The target is serine/threonine-protein kinase pdik1l-like, from birds; the sequence used here may be one domain of it.

Target sequence: MNEYLLSRSPDAQLNHSFMRQLSSAVAFLHRNQIVHRDLKSDNILISHRRGSPVVKVADFGLSKVCQGKGNVNQHRFSSACGSNFYMAPEVWEGHYTAKADIFALGIIFWAMVERITFRDRDTEKELLGTYICQGKELIPLGEALLENPNMKLKIPLKNKRSMPDDLCKLLRDMLAFNPKERLDAFQLEVRIRLISYGKKRQRSVS

Starting design, a 67-residue minibinder: SERREEMREEFSNLENVLEYFKEEGYSSDEIYKFMEKVLKQLAEEYGTGEVAEEFRREREEIERKFR

Computed backbone of the complex, before any changes:
């Protein structure tokens, strides 16, 4: 997904299509009691169906299937790799829920719309992801929220014309500090279809 | 067409999960049981009406792949 989007001009209709497909994919996982746990822009693959681009979520290597008594133990991420930019505040404290996947999607969606990137040190790829700039340092948003839970997110960061108010509110709701206040995948699936962003403007004249 | 796209998306999401289960070493019986549970649920939504024939073909294809 990263190379596909970054090689093209910004396209709100394409962005909305990918956001909707990603919301559907995560809702499907959660409906089936699967939590991904490592959603990041590099885990989103592009394929084509009837000439149209489609997205797929890949790399379930950290996924947890929540099926009865056989649940695996949760592991804390201690790596300072690119995955840290997508980590919800509660994940930094070792708490994994389905809501952590929603936070990671919020980071990805924000970065897709505003073309916010970082250079991954391991792969040297330019990856879509959102963060706080503090001098020359890039601070993961979830870590920054953990230190200041009442921090107001500046959305949009770059271009006020890139996002209508309903998309800005959706992103804030996806990035809520408290996972109990953060929307779930089923609410996201509904809201992404209702926002005005990326929809073809209707020519309703007299 | 929107309903048809939604149905195809459900099959793509299902296939993605089935490939994951296969890579994780789930048995063919476990994969088949999960697949049939999801397909039964999808049949309630897409098994009748304008997309029913395409649903049947998609179901037969995915069942053949993960049998």
């Amino acid at each position: 997904m990263n190379e596909y989007l970054l090689s093209r001009s910004p396209d709100a209709q394409l962005n909305h299509s990918f956001m909707r497909q990603l919301s559907s994919a995560v809702a499907f996982l959660h409906r089936n009691q699967i939590v991904h746990r490592d959603l990041k822009s590099d885990n989103i693959l592009i394929s084509h169906r009837r000439g149209s681009p489609v997205v797929k979520v890949a790399d379930f290597g950290l996924s947890k299937v929540c099926q009865g008594k056989g649940n695996v133990n949760q592991h804390r991420f201690s790596s300072a790799c690119g995955s840290n930019f997508y980590m919800a505040p509660e994940v930094w404290e070792g708490h994994y829920t389905a809501k952590a996947d929603i936070f990671a999607l919020g980071i990805i969606f924000w970065a897709m719309v505003e073309r916010i990137t970082f250079r991954d040190r391991d792969t040297e790829k330019e990856l879509l992801g959102t963060y706080i700039c503090q001098g020359k340092e890039l601070i993961p948003l979830g870590e920054a929220l953990l230190e200041n839970p009442n921090m107001k997110l500046k959305i949009p960061l770059k271009n006020k014309r890139s996002m209508p108010d309903d998309l800005c509110k959706l992103l804030r709701d996806m990035l809520a500090f408290n996972p109990k206040e953060r929307l779930d995948a089923f609410q996201l699936e509904v809201r992404i279809r209702l926002i005005s962003y990326g929809k073809k403007r209707q020519r309703s004249v007299s | 067409s929107e309903r048809r796209e939604e149905m195809r998306e459900e099959f793509s999401n299902l296939e993605n999960v089935l490939e994951y289960f296969k890579e994780e070493g789930y048995s063919s019986d476990e994969i088949y049981k999960f697949m049939e549970k999801v397909l039964k649920q999808l049949a309630e939504e897409y098994g009748t009406g304008e997309v029913a024939e395409e649903f049947r073909r998609e179901r037969e294809e995915i069942e053949r792949k993960f049998r």

Structures and outcomes alike are computed, not measured: each effect comes from comparing how a structure prediction model rates the interfaces.

The first variant carries F34W and V38L, both in the binder's second helix, and is strongly disfavored by the calculation. In the starting design, F34 rests on the target's N32 and V38 on the target's F28. In the variant, W34 lies against the target's V57, A58 and F60, L38 has only marginal contact with the target's I34 and S63, and the whole binder sits differently. Both new side chains are larger, which may be why the original arrangement is lost. The starting design remains the best so far.

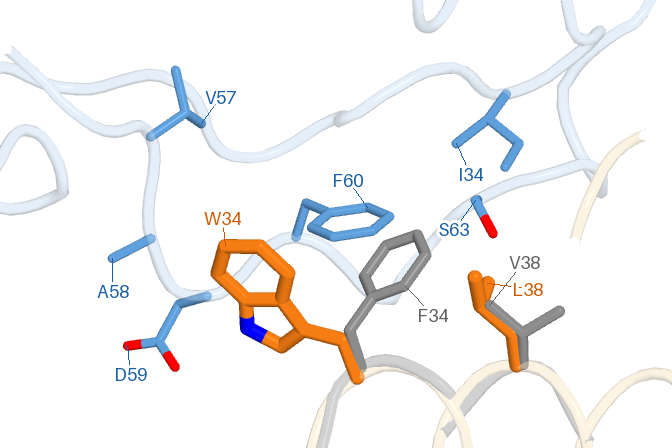
F34W and V38L, with the old binder laid onto the new pose: old side chains in gray, new ones in orange, and the target's I34, V57, A58, D59, F60 and S63 in blue. Here and below, any dashes link polar atoms that lie close in one sampled model; the text goes by what most predictions agree on, which may be fewer bonds.

Next come E2R and N13V, both in helix 1. The calculation strongly disfavors this variant too, and the best design so far is unchanged. E2 forms a salt bridge with the target's R193, while N13 hydrogen-bonds to the target's S24 and sits against A25 and F28. The model finds no reliable placement for the variant, so its new contacts can't be read. One likely problem is R2, which would bring a positive charge towards the already positive R193.

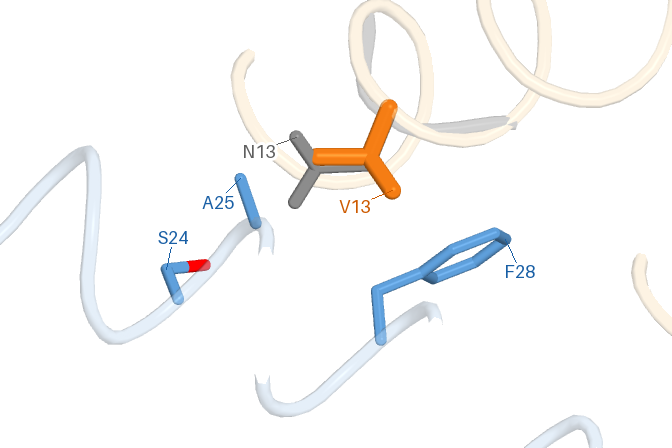
N13V, with the variant laid onto the earlier design's pose, beside the target's S24, A25 and F28.

Another helix 1 pair is L14E with Y20K. It is strongly disfavored, and the starting design stays in place. Before the change, L14 nestles against the target's F28 and Y20 against the target's F60. Again the variant has no trustworthy pose. Both mutations put a charge where the binder had been touching an aromatic ring, and that is probably a poor exchange, though the two effects can't be separated.

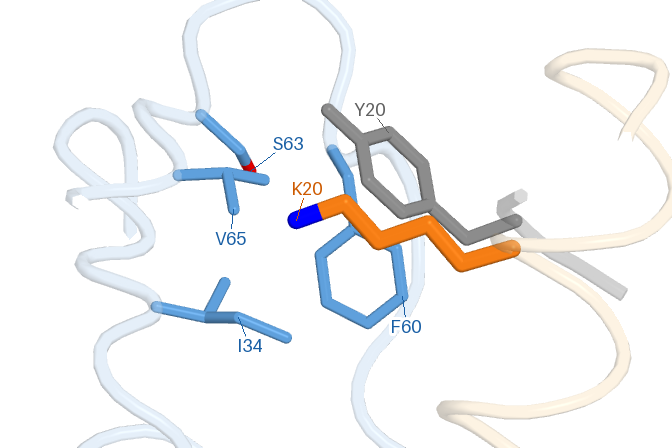
Y20K, with the variant laid onto the earlier design's pose, beside the target's I34, F60, S63 and V65.

Y20M and F34N are then tried together, and the calculation strongly disfavors them; nothing is carried forward. M20 still makes contact, touching the target's A58, D59 and F60. N34, however, has no lasting contact where F34 had met the target's N32. Further up helix 1, E2 loses its salt bridge with R193, and R8 loses both its backbone hydrogen bond to R49 and its contact with R50. Asparagine is small and polar, so it probably can't stand in for the phenylalanine ring.

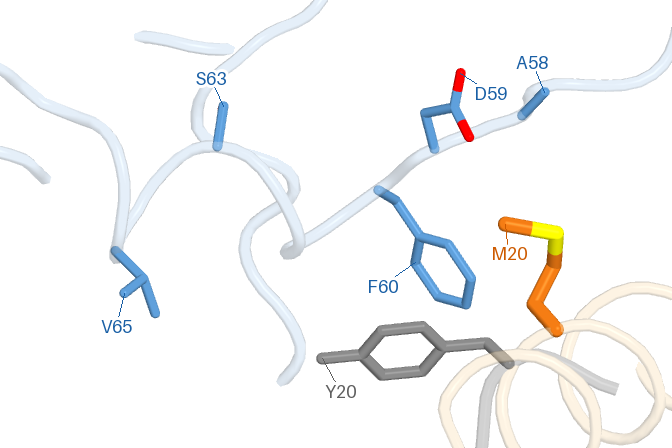
Y20M beside the target's A58, D59, F60, S63 and V65.

The variant with E9I and F34I is strongly disfavored as well, leaving the best design so far as it was. E9 has a salt bridge with the target's R20, a hydrogen bond to S24 and contact with Q21; F34 sits on N32. The model gives no dependable pose to compare. Isoleucine lacks the aromatic ring of F34, which may matter, but the contacts can't show which mutation does the harm.

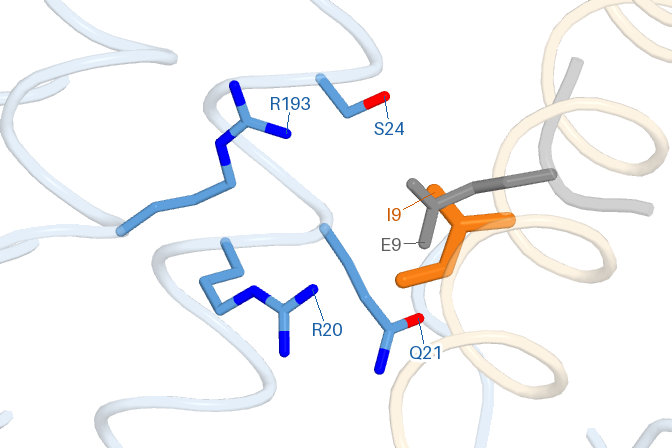
E9I beside the target's R20, Q21, S24 and R193.

E6R and Y20Q, both in helix 1, are favored by the calculation, so both are carried forward in a new best design. E6 gives up its salt bridge with the target's R193, and R6 makes only slight contact there. Q20 touches A58 and F60 and hydrogen-bonds to the backbone of D59. Elsewhere, E9 gains a salt bridge with R193, V17 reaches F60 and F34 reaches I34. The E2 and R8 contacts vanish, just as they do with Y20M, so losing them need not sink a design. Glutamine can both hydrogen-bond and lie against nonpolar groups, which may suit position 20, but neither mutation is tested alone.

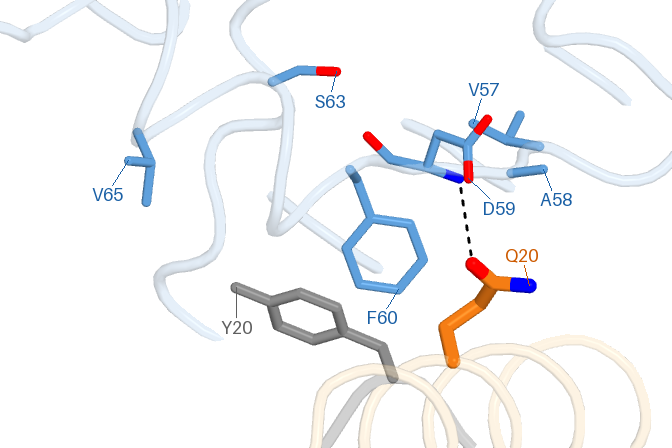
Y20Q beside the target's V57, A58, D59, F60, S63 and V65.

On this new background, S12Q and E24M are disfavored, and the best design so far holds. S12 hydrogen-bonds to the target's R49; Q12 merely rests against it. E24 hydrogen-bonds to the backbone of the target's G61, whereas M24 lies on F60. E10 also comes close to E189, which carries the same negative charge. Each mutation trades a hydrogen bond for simple contact, and that is a plausible reason for the setback.

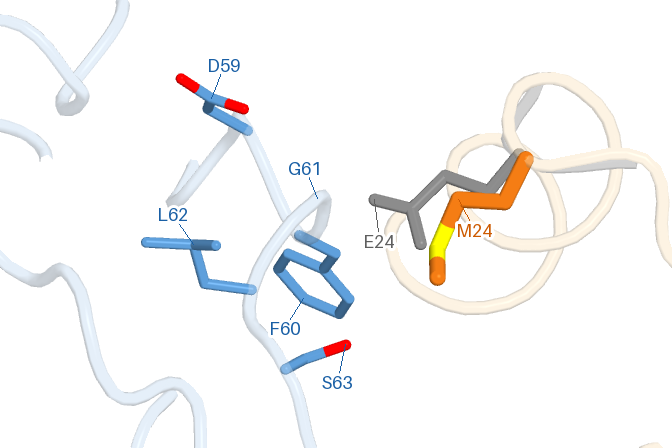
E24M beside the target's D59, F60, G61, L62 and S63.

V17A and Q20W go into the following variant, which the calculation strongly disfavors; neither is kept. V17 had been in contact with the target's F28 and F60, but A17 only grazes F28. Q20 had touched A58 and F60 and hydrogen-bonded to the backbone of D59, yet W20 keeps just a faint contact with F60. E9 also loses its hydrogen bond to S24. Alanine's smaller side chain probably accounts for the weaker contact at 17.

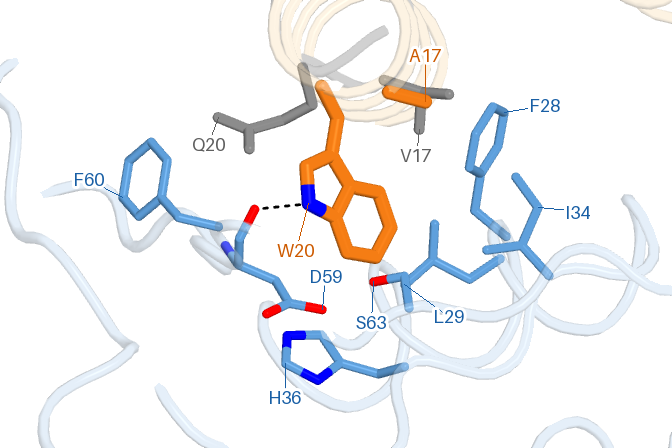
V17A and Q20W beside the target's F28, L29, I34, H36, D59, F60 and S63.

Back in helix 2, F34T is paired with V38H. The result is strongly disfavored, and the best design so far stands. T34 has no stable partner, where F34 had met the target's N32 and I34. H38 keeps V38's contact with F28 and adds contact and a hydrogen bond with N32. Salt bridges also appear from E5 to R20 and from E58 to R50, while E9 loses its hydrogen bond to S24. The added polar contacts apparently don't make up for the missing aromatic ring at 34.

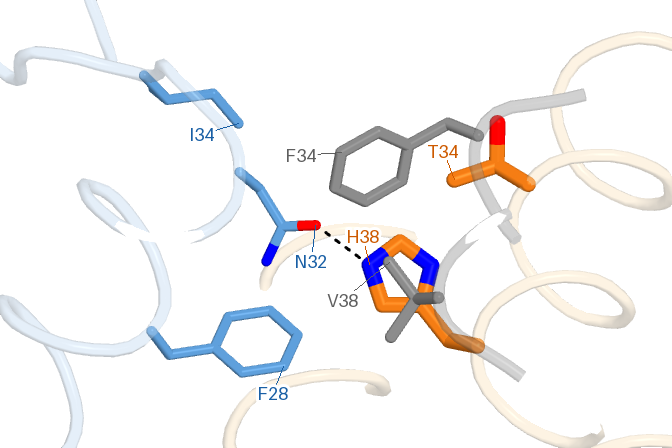
F34T and V38H beside the target's F28, N32 and I34.

R6L and F34N make up another variant that is strongly disfavored, so R6 and F34 remain. At position 6 little changes: arginine and leucine alike have only a passing contact with the target's R193. At 34, asparagine drops the contacts with N32 and I34. E10 also ends up near the like-charged E189. The loss of phenylalanine looks the likelier cause, although the pairing leaves some doubt.

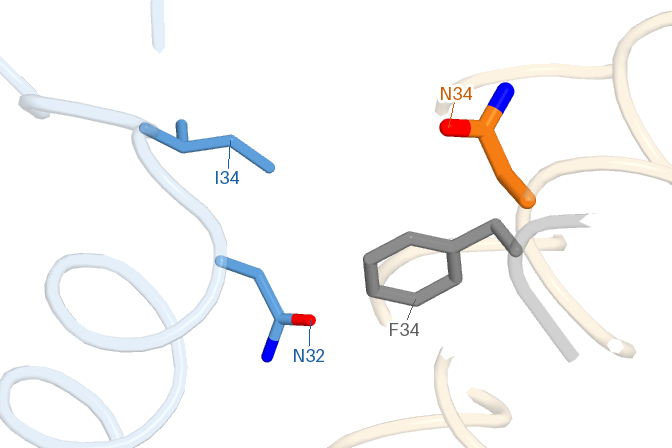
F34N beside the target's N32 and I34.

The two mutations E10D and N13D, both in helix 1, are strongly disfavored together, and the best design so far is unchanged. E10 has a salt bridge with the target's R31; D10 has only a light contact with F28. D13 still sits against A25 and F28 but no longer hydrogen-bonds to S24 as N13 does. Aspartate keeps glutamate's charge on a shorter side chain, so D10 may simply fall short of R31.

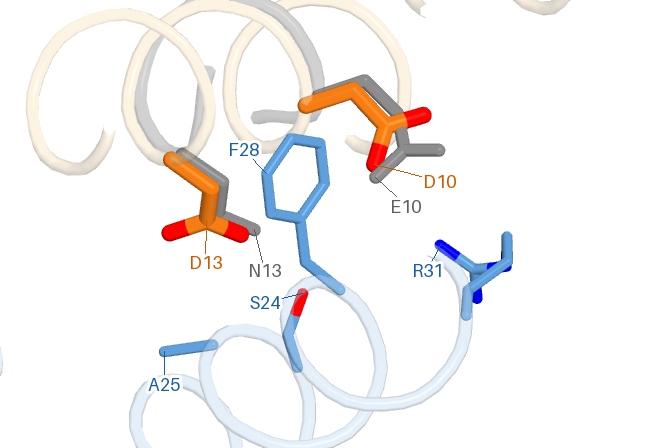
E10D and N13D beside the target's S24, A25, F28 and R31.

S12N and E24R, in helix 1, are favored by the calculation, and both join the best design so far. N12 keeps the hydrogen bond to the target's R49. R24 hydrogen-bonds to the backbone of F60 and lies along L62, where E24 had bonded to the backbone of G61. E2 gains a salt bridge with R193, and E5 gains them with both R20 and R193. Against that, E9 loses its hydrogen bond to S24 and F34 its contact with I34. Arginine's long side chain can combine polar and nonpolar contact, perhaps an advantage at 24.

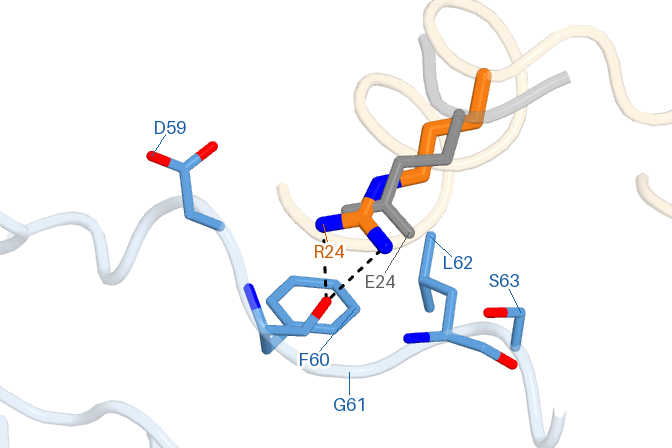
E24R beside the target's D59, F60, G61, L62 and S63.

With N13L and N16Q, the calculation disfavors the variant, and both asparagines stay. L13 still touches the target's A25 and F28 but loses the hydrogen bonds to S24's side chain and backbone. Q16 still touches K56 but loses its hydrogen bond to the backbone of V57. F34 regains I34 and K37 bonds to the target's Q33, while E5 loses both salt bridges and R6 its contact with R193. Since nonpolar contact persists at 13, the missing hydrogen bonds are a likely cost.

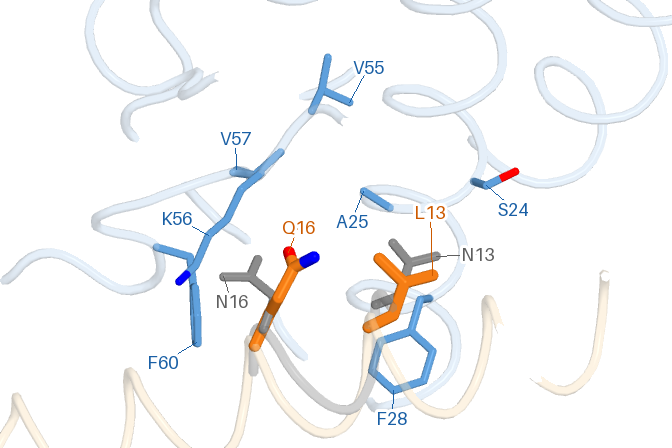
N13L and N16Q beside the target's S24, A25, F28, V55, K56, V57 and F60.

N16Q returns, this time with R24N, and the variant is strongly disfavored; the best design so far is kept. Q16 again touches the target's K56 without the hydrogen bond to V57's backbone. N24 has slight contact with G61, in place of R24's hydrogen bond to the backbone of F60 and its contact with L62. E5 loses both salt bridges, and Q20 its hydrogen bond to V57's backbone. Asparagine is much shorter than arginine, which may explain the loss at 24.

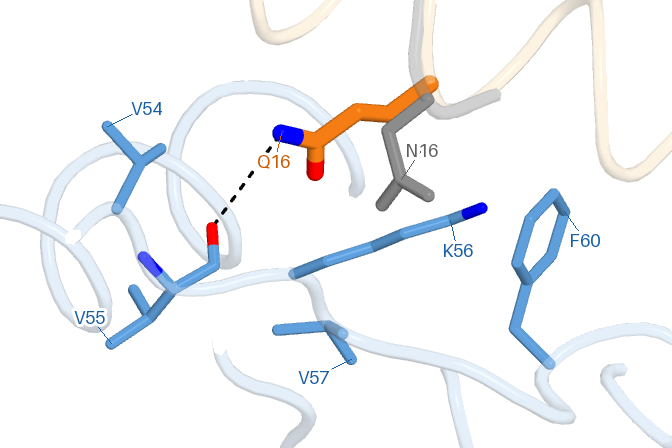
N16Q beside the target's V54, V55, K56, V57 and F60.

E19R and Q20R change neighboring residues of helix 1. They are strongly disfavored, and neither is carried forward. E19 has a salt bridge with the target's K56, while Q20 hydrogen-bonds to the backbones of V57 and D59 and touches A58 and F60. No reliable pose emerges for the variant. R19 would set a positive charge against the positive K56, a likely source of trouble.

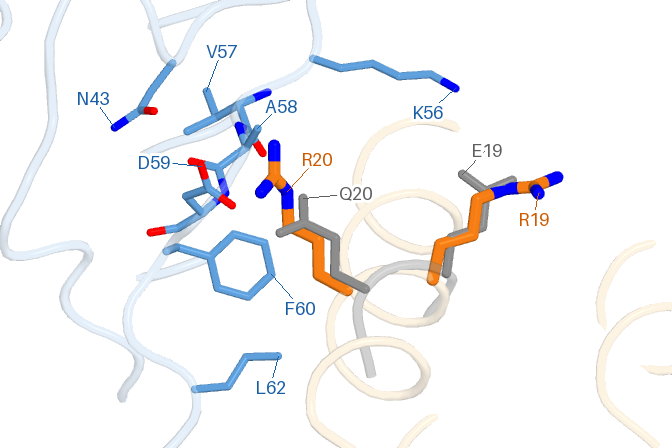
E19R and Q20R, with the variant laid onto the earlier design's pose, beside the target's N43, K56, V57, A58, D59, F60 and L62.

N13D and L14D also alter neighbors, and this variant too is strongly disfavored, so the best design so far survives. N13 bonds to the target's S24 and touches A25 and F28; L14 lies on F28. The model can't place the variant with confidence. As with L14E, a charged side chain is probably a poor partner for F28's nonpolar ring.

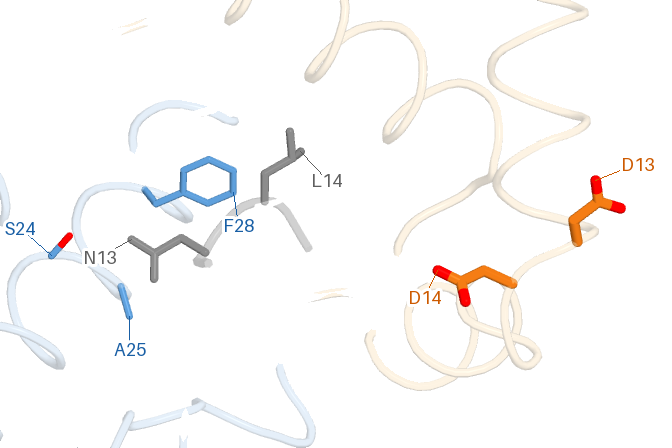
N13D and L14D, with the variant laid onto the earlier design's pose, beside the target's S24, A25 and F28.

E9L, in helix 1, and Y26K, in the loop after it, are favored by the calculation and become part of the best design so far. E9 gives up salt bridges with the target's R20 and R193; L9 instead sits against Q21 and S24. Y26 had hydrogen-bonded to the backbone of L62, but K26 has no lasting contact. R24 gains F60 and F34 gains F28, while E5 loses its salt bridge with R193. These contacts don't clearly explain the improvement, and the two mutations can't be told apart.

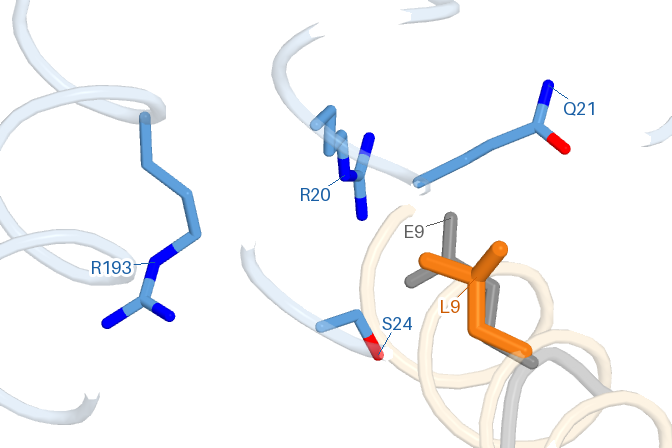
E9L beside the target's R20, Q21, S24 and R193.

E5I and N13F, in helix 1, are strongly disfavored, and neither is kept. E5 has a salt bridge with the target's R20, but I5 has no stable contact. F13 touches S24, A25 and F28 yet loses N13's hydrogen bonds to S24. R8 gains contact with R50, N12 with R49, and Q20 a hydrogen bond to F60's backbone; F21 and R24 lose F60, and F34 loses F28. Isoleucine has no charge to pair with R20, a probable part of the cost.

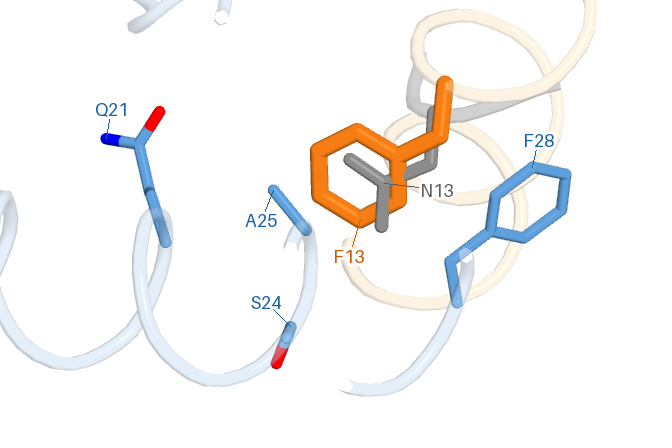
N13F beside the target's Q21, S24, A25 and F28.

The overall best design is therefore the one carrying E6R, Y20Q, S12N, E24R, E9L and Y26K. The calculation strongly favors it over the starting design, and its predicted interface is confident.

Final design: SERRERMRLEFNNLENVLEQFKERGKSSDEIYKFMEKVLKQLAEEYGTGEVAEEFRREREEIERKFR

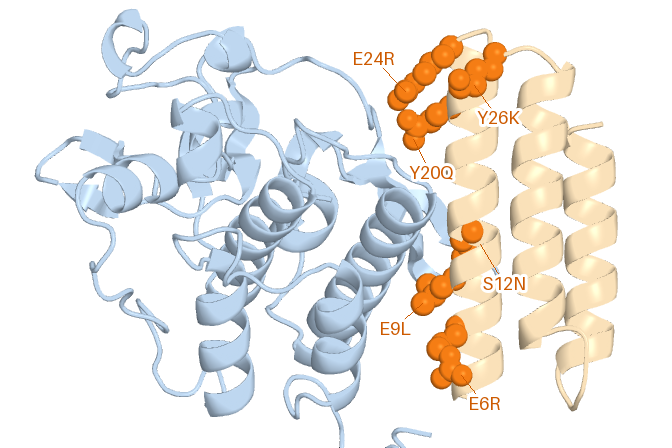
The whole final complex, with the target in pale blue, the binder in pale orange, and the side chains that differ from the start as orange spheres.

What the predictions favor for this target is a first helix that mixes nonpolar contact with well-placed polar groups. L14 and V17 should stay nonpolar and large enough to meet the target's F28. N13 and N16 are best left as asparagine: every replacement tried is disfavored, though always alongside another mutation. Glutamine suits position 20 better than the methionine, tryptophan, lysine or arginine tried there, and arginine suits 24 better than methionine or asparagine. Acidic side chains at 5, 10 and 19 match the target's R20, R31 and K56, while position 9 accepts leucine in the final design. In helix 2, keep F34 and V38; no substitute tried at either is favored, again with the doubt that paired mutations bring. Avoid charges against F28, positive charges facing K56, and swaps that keep contact but give up hydrogen bonds to S24 or to the backbone of V57.